# Mutating a nanobody against a Rathayibacter ribonuclease domain

A histidine stands out from a loop of the target, a ribonuclease domain-containing protein from Rathayibacter, close to an aspartate and a second histidine. Another loop nearby offers lysine and arginine, and a nanobody (VHH) reaches across both.

Target sequence: MPERPTTLLERLDTTGEKFPNIRGGQTYDNRPEEGYMFLPTARSDGSPISYKEYDLYPKVPGQKRGLERLVTGDDGSAYYTSDHYHNFIQIRGEQ

Starting nanobody: QVQLQESGGGLVQAGSSLRLACAATGSLDNLEFTGWYRQAPGKQRGMVAIIYINGNIKYADSVKGRFTISRDNAKNTVYLQMNSLKPEDTATYYCHALLSSDDDDDDDYEDYWGQGTQVTVSS

The predicted pose of the binder on its target:
Amino acid sequence: MPERPTTLLERLDTTGEKFPNIRGGQTYDNRPEEGYMFLPTARSDGSPISYKEYDLYPKVPGQKRGLERLVTGDDGSAYYTSDHYHNFIQIRGEQ
Amino acid sequence: QVQLQESGGGLVQAGSSLRLACAATGSLDNLEFTGWYRQAPGKQRGMVAIIYINGNIKYADSVKGRFTISRDNAKNTVYLQMNSLKPEDTATYYCHALLSSDDDDDDDYEDYWGQGTQVTVSS
Repeated sequence: MPERPTTLLERLDTTGEKFPNIRGGQTYDNRPEEGYMFLPTARSDGSPISYKEYDLYPKVPGQKRGLERLVTGDDGSAYYTSDHYHNFIQIRGEQ
Repeated sequence: QVQLQESGGGLVQAGSSLRLACAATGSLDNLEFTGWYRQAPGKQRGMVAIIYINGNIKYADSVKGRFTISRDNAKNTVYLQMNSLKPEDTATYYCHALLSSDDDDDDDYEDYWGQGTQVTVSS
């Protein structure tokens, strides 16, 4: 796993802000779909989890946006994907 | 439109090898990655191995060192060499491709799936 997703997560933890001039902070729609890893829907206490997604790199005009994302849960969880939400590496679980 | 067709599945004993092939027809000009997923009964479909258009390869931890993905670009065919097969590898194996679209939408990606080929590994 590359270092950049962890760097963004640390920035979000300490400042509440994403990388400047890079897309992110919108809701990630976590739903069951074939080929896509379904993330947990509820905390250990049963309350629901909402997710946000962040790009890791700025959009370059004339190029596709790319496949890499950081996804964070409001339970403190965080996940990295390099294949456009098909698979995630868990950075951390519920906090 | 892309069509994917798997072949090479079967029933084998533990410790055996199998080689899966996935032939693609249609345009792959916008291919981002292709590879293999598998689904056992009662489980979600999960990644086994993928190869990105830039040649980078990713494996599930459970198959590292036993399975090898490769791609023949001239034939538009992706292979999965499965060695040292275990009963836990029993599943339907699906070929997959993710393509980007040509339009300006930054999240306009399309998944294509094969029909699946059964691999059964007896103990």

Numbering runs sequentially along each chain rather than by an antibody scheme. Structures and outcomes alike are computational: a prediction, not an assay, decides each verdict. Every step mutates one nanobody residue in the best design so far and is compared with that design.

## Ser100 to Asp

Ser100, in the nanobody's CDR3 loop, rests against the target's Lys64. Does an aspartate here hold the target more tightly?

Seemingly yes: predicted binding improves, and Asp100 is carried forward. It keeps the contact and adds a salt bridge to Lys64, so charge pairing is the likely gain.

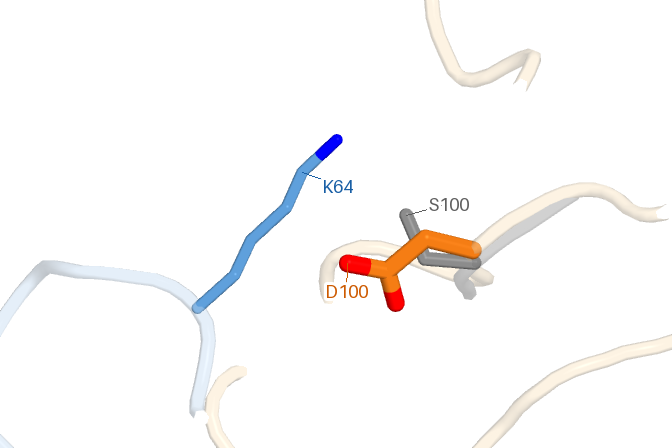
Ser100 to Asp beside the target's Lys64, with the old side chain gray, the new one orange and target residues blue. Here and below, any dashes link polar atoms that lie close in one sampled model; the text follows the consensus of the predictions, so the two can differ.

## Asp106 to Leu

Asp106, also in CDR3, forms a salt bridge with the target's Arg23. What affinity change is expected from leucine?

A predicted decrease, so Asp106 stays. Leucine finds no lasting contact, probably because a hydrocarbon side chain has little to offer this positively charged patch.

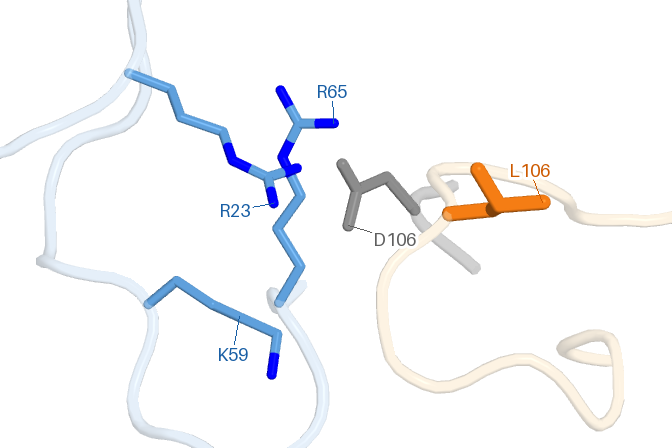
Asp106 to Leu with the target's Arg23, Lys59 and Arg65.

## Tyr109 to Arg

Tyr109 of CDR3 lies against the target's Leu67 and His84 and hydrogen-bonds to the backbone of Gly66. What does arginine do to affinity?

It sharply reduces predicted affinity, and Tyr109 stays. The variant has no reliable placement on the target. Plausibly the ring's fit is lost, and a positive charge is unwelcome near the target's arginines.

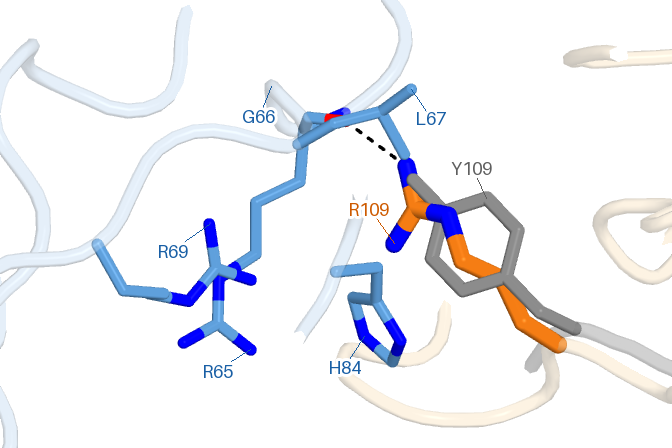
Tyr109 to Arg with the target's Arg65, Gly66, Leu67, Arg69 and His84.

## Tyr52 to Asp

Tyr52, in CDR2, touches the target's Asp83 and hydrogen-bonds to it. If the aspartate variant were built, would it beat the best design so far?

Probably not; it is predicted to fall far short and is dropped. No trustworthy arrangement of the complex emerges. The mutation removes a broad ring and puts acid near acid, and either could be responsible.

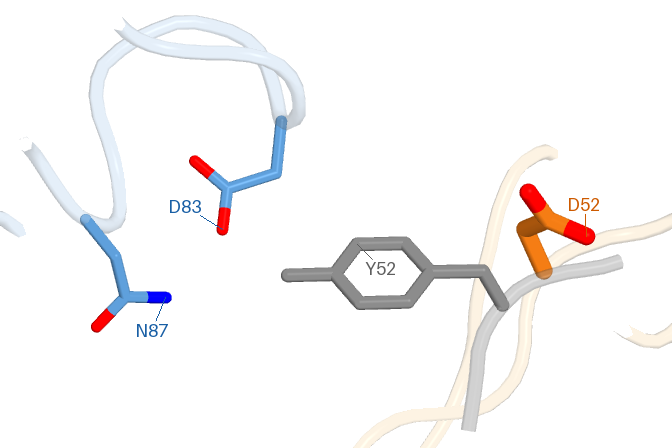
Tyr52 to Asp with the target's Asp83 and Asn87.

## Leu98 to Asn

Leu98 of CDR3 sits against the target's His86. Would you expect asparagine to destabilise the complex?

Yes, the modelled complex is much less stable, so Leu98 stays. Asn98 only grazes the target's Leu67 and His86. A polar amide probably makes a poor substitute for leucine's nonpolar surface.

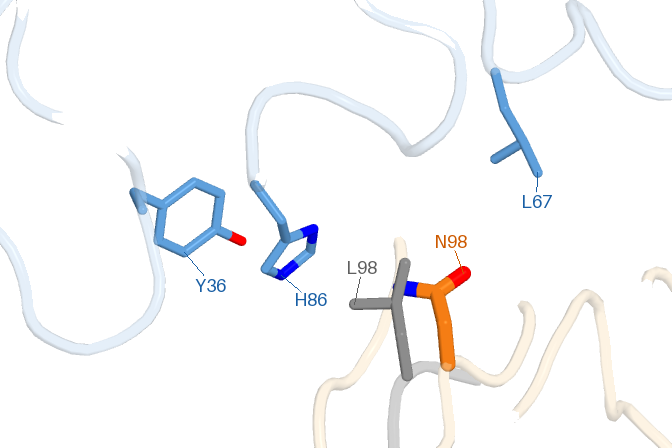
Leu98 to Asn with the target's Tyr36, Leu67 and His86.

## Phe33 to Lys

Phe33, in CDR1, leans on the target's Asp83 and His86. Which binds more tightly, the lysine variant or the best design so far?

The best design so far, by a wide predicted margin, and it is kept. The variant's position on the target becomes uncertain. Although lysine could in principle pair with Asp83, the flat ring seems to matter more.

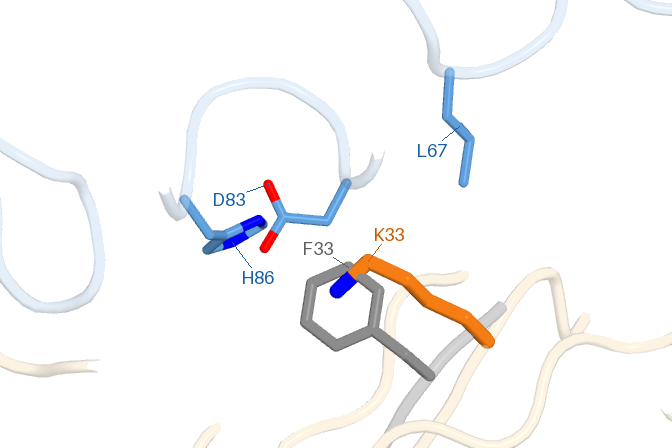
Phe33 to Lys with the target's Leu67, Asp83 and His86.

## Asp106 to Gly

Back in CDR3, Asp106 still pairs with the target's Arg23. Does a glycine variant grip more tightly?

Seemingly not; its predicted grip loosens, and Asp106 remains. Glycine merely brushes the target's Arg65. With both a bulky and a minimal replacement falling short, the missing charge is the likely common cause.

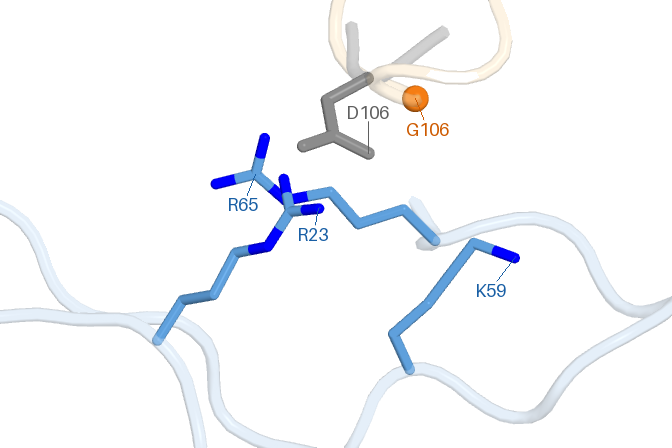
Asp106 to Gly with the target's Arg23, Lys59 and Arg65.

## Asp111 to Gly

Asp111, late in CDR3, touches the target's Tyr36 and hydrogen-bonds to both Tyr36 and His86. What affinity change is expected from glycine?

A large predicted decrease, so the mutation is discarded. The complex cannot be modelled with confidence. Glycine leaves no side chain to meet the target and may make the loop too flexible.

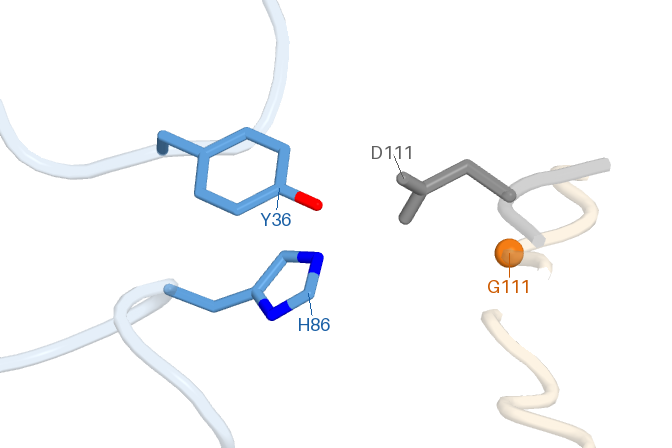
Asp111 to Gly with the target's Tyr36 and His86.

## Asp104 to Glu

Asp104 of CDR3 only skims the target's Gly62. What does the longer glutamate do to affinity?

It leaves predicted affinity about the same, and Asp104 is retained. Glu104 has no consistent partner, which suggests that this position lies at the fringe of the interface.

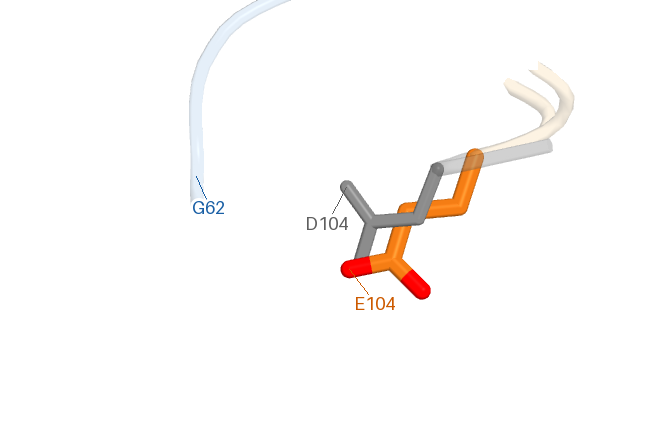
Asp104 to Glu with the target's Gly62.

## Phe33 to Tyr

The CDR1 ring of Phe33 contacts the target's Asp83 and His86. Would a tyrosine variant, once built, beat the best design so far?

Most likely, yes: predicted binding improves, and Tyr33 is carried forward. It lies against the target's Leu67 and Asp83 and hydrogen-bonds to His86 and the Asp83 backbone. The nanobody's framework Tyr37 also gains a hydrogen bond to Asp83. The hydroxyl appears to add polar anchoring while preserving the ring.

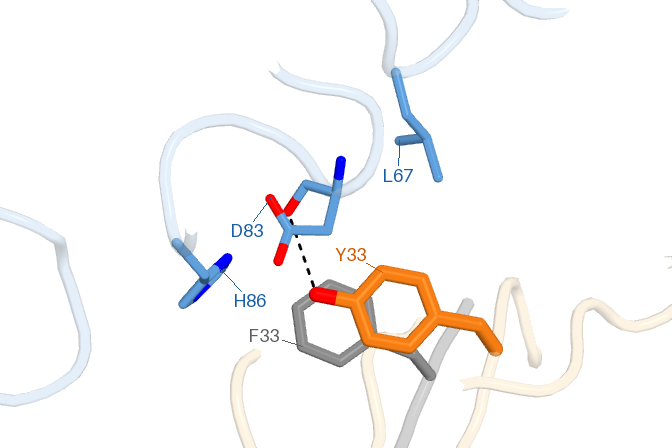
Phe33 to Tyr with the target's Leu67, Asp83 and His86.

## Asp100 to Glu

In the current model, Asp100 of CDR3 rests against the target's Lys64. Would you expect glutamate to destabilise the complex?

Yes, predicted stability falls, and Asp100 stays. Glu100 forms a salt bridge with Lys64, but the nanobody's Tyr37 loses its contacts with the target's Asp83 and His86. The longer chain may nudge the binder in this design, though the local contacts don't explain the loss.

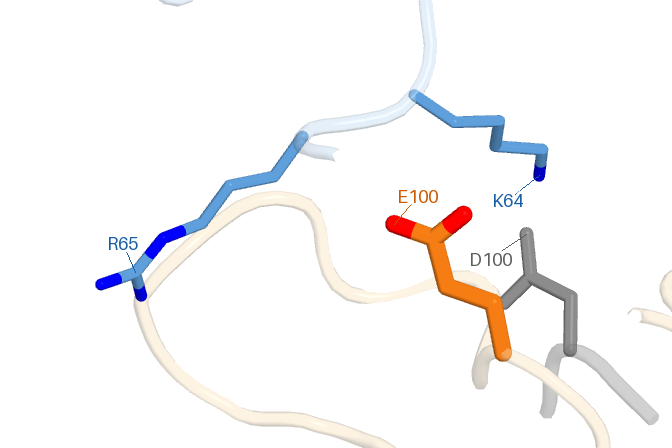
Asp100 to Glu with the target's Lys64 and Arg65.

## Asp111 to Pro

Asp111 of CDR3 hydrogen-bonds to the target's Tyr36 and His86. Which binds more tightly, the proline variant or the best design so far?

The proline variant, by prediction, so Pro111 is carried forward. The hydrogen bonds go, including the one from the nanobody's Tyr33 to His86, but Pro111 and the framework's Trp113 now press against that histidine. Set beside the glycine result, this suggests that shape and backbone restraint count for more here than polar bonds.

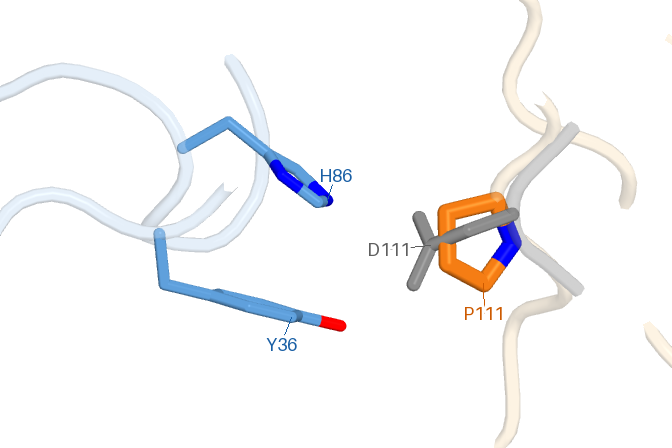
Asp111 to Pro with the target's Tyr36 and His86.

## Tyr33 to Phe

Tyr33 of CDR1 now touches the target's Leu67 and Asp83 and hydrogen-bonds to the Asp83 backbone. Does restoring phenylalanine tighten the hold?

Seemingly not; the predicted hold loosens, and Tyr33 stays. The ring still meets both residues, but the hydrogen bond is gone, which supports a real role for the hydroxyl.

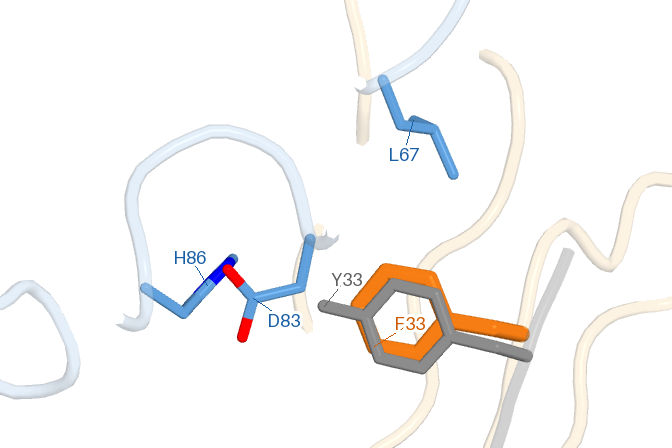
Tyr33 to Phe with the target's Leu67, Asp83 and His86.

## Tyr52 to Phe

Tyr52 of CDR2 now rests on the target's Leu67 and hydrogen-bonds to the side chain and backbone of Ser82. What affinity change is expected from phenylalanine?

None to speak of in the prediction, and Tyr52 is retained. Phe52 keeps the Leu67 contact without the hydrogen bonds. Here the ring seems to do the work, so a hydroxyl's value depends on where it sits.

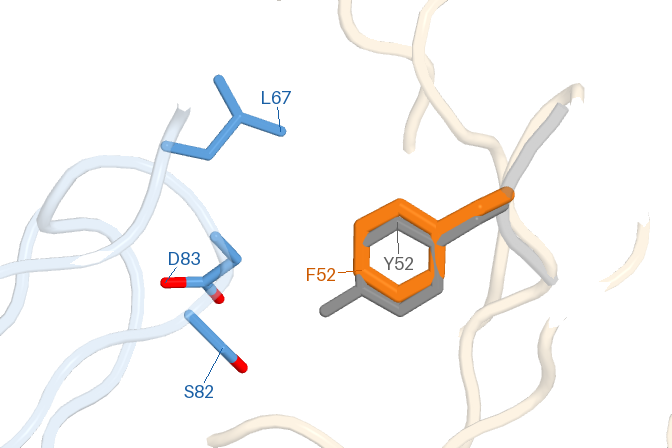
Tyr52 to Phe with the target's Leu67, Ser82 and Asp83.

## Asp100 to Glu, alongside Pro111

With Pro111 in place, Asp100 of CDR3 touches the target's Lys64 and forms a salt bridge with it. What does glutamate do to affinity now?

It leaves predicted affinity roughly unchanged, and Asp100 is kept. Glu100 touches Lys64 without the salt bridge, while the nanobody's Asp103 gains a backbone hydrogen bond to that lysine. The neighbouring residues may compensate. In neither setting does extra length help.

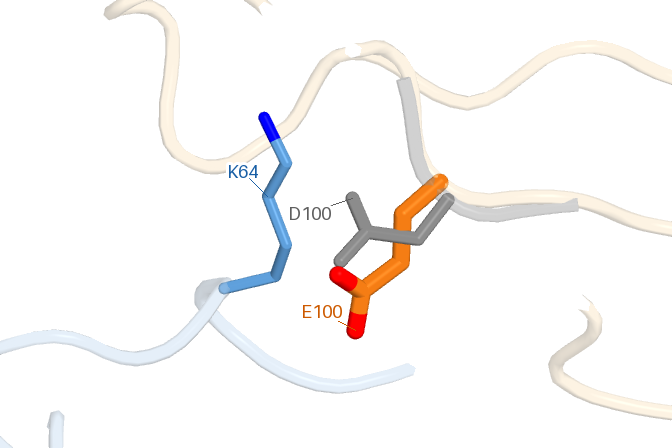
Asp100 to Glu with the target's Lys64.

## Asp108 to Glu

Asp108 of CDR3 hydrogen-bonds through its backbone to the target's Lys64. Would a glutamate variant beat the best design so far?

Probably not; they are predicted to be even, and Asp108 stays. The same bond persists, as one might expect when the main chain makes the contact.

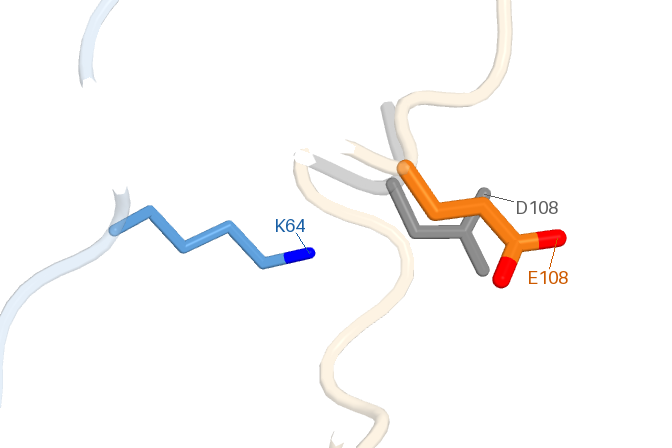
Asp108 to Glu with the target's Lys64.

## Asp100 to Trp

Asp100 remains salt-bridged to the target's Lys64, among other CDR3 residues that meet the same lysine. Would you expect tryptophan to destabilise the complex?

Yes, the modelled complex is far less stable, so the mutation is dropped. Trp100 spreads over the target's Gly62, Gln63 and Lys64, but the nanobody shifts and loses hydrogen bonds from Met47 to the target's Asn87 and from Tyr52 to its Ser82. The bulk probably disturbs the wider fit, on top of removing the charge.

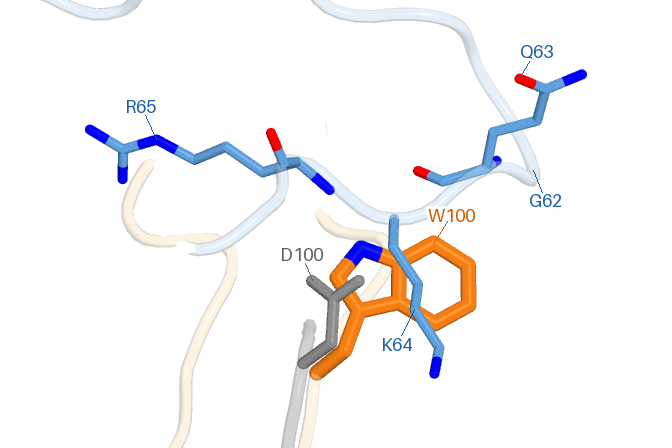
Asp100 to Trp with the target's Gly62, Gln63, Lys64 and Arg65, the old binder laid onto the new pose.

## Leu98 to Phe

Leu98 of CDR3 now only lightly touches the target's Leu67, Asp83, His84 and His86. Which binds more tightly, the phenylalanine variant or the best design so far?

The best design so far is predicted to, and it is kept. Phe98 makes fuller contact with Leu67, His84 and His86, yet the nanobody's Asp100 and Asp103 lose their salt bridges to the target's Lys64. The larger ring may fill this space at the cost of displacing the loop.

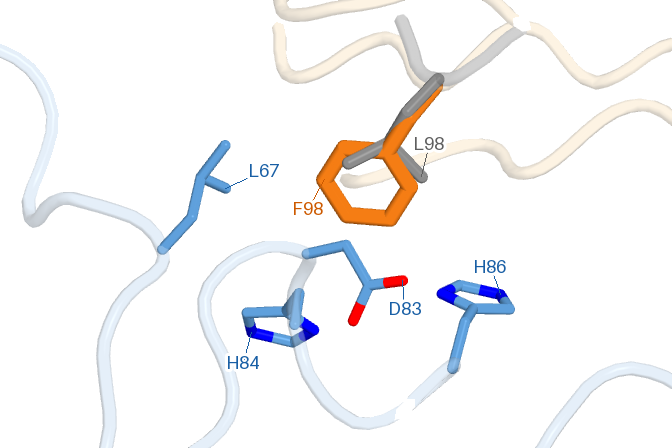
Leu98 to Phe with the target's Leu67, Asp83, His84 and His86.

## Leu98 to Asn, alongside Tyr33 and Pro111

Leu98 still makes only glancing contact with the target's Leu67, Asp83, His84 and His86. Does asparagine give a tighter grip in this setting?

Seemingly not; the predicted grip is far looser, and Leu98 stays. No dependable binding position is found. Such light contacts hardly explain so large a loss, though leucine may also support the shape of CDR3.

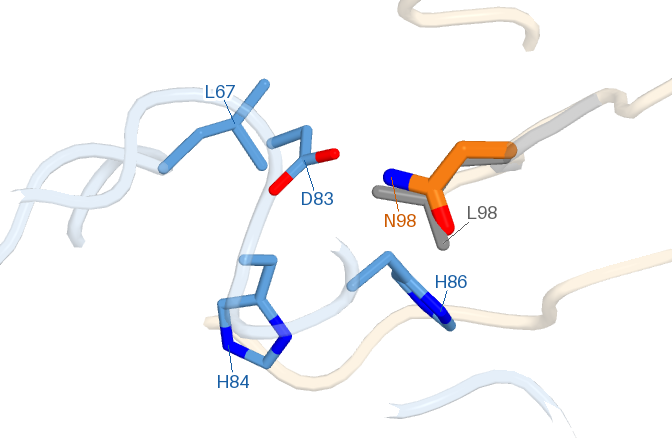
Leu98 to Asn with the target's Leu67, Asp83, His84 and His86, the variant laid onto the earlier design's pose.

## The resulting design

The best design overall combines Ser100 to Asp, Phe33 to Tyr and Asp111 to Pro. It is predicted to bind far better than the starting nanobody, with a confidently modelled interface.

Final nanobody: QVQLQESGGGLVQAGSSLRLACAATGSLDNLEYTGWYRQAPGKQRGMVAIIYINGNIKYADSVKGRFTISRDNAKNTVYLQMNSLKPEDTATYYCHALLDSDDDDDDDYEPYWGQGTQVTVSS

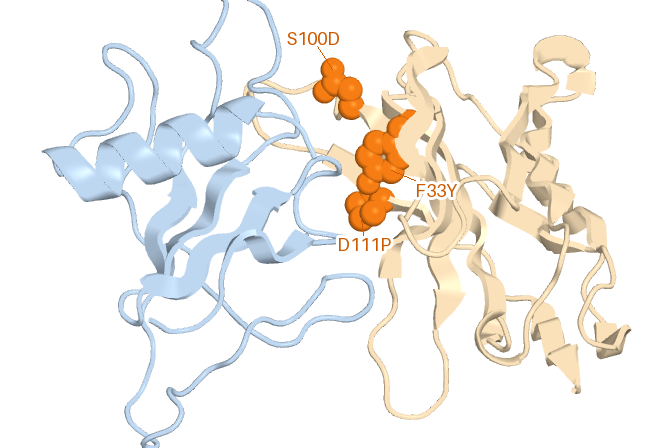
The whole final complex, with the target pale blue, the binder pale orange and side chains that differ from the start as orange spheres.

## What this target wants

Facing the target's Lys64, Arg23, Arg65 and Arg69, the predictions favor an acidic CDR3. Aspartate suits nanobody positions 100 and 106, and Asp107 also forms salt bridges, although it is never varied. Positions 104 and 108 accept either acid.

Around the target's Leu67 and its loop from Ser82 to His86, the predictions favor rings and well-sized nonpolar side chains. That means tyrosine at nanobody positions 33 and 109, tyrosine or phenylalanine at 52, leucine at 98 and proline at 111.

They disfavor trading those aromatic rings for charged side chains, removing the acid at 106, putting glycine at 111 or asparagine at 98, and adding bulk at 98 or 100, where new local contacts come with losses elsewhere.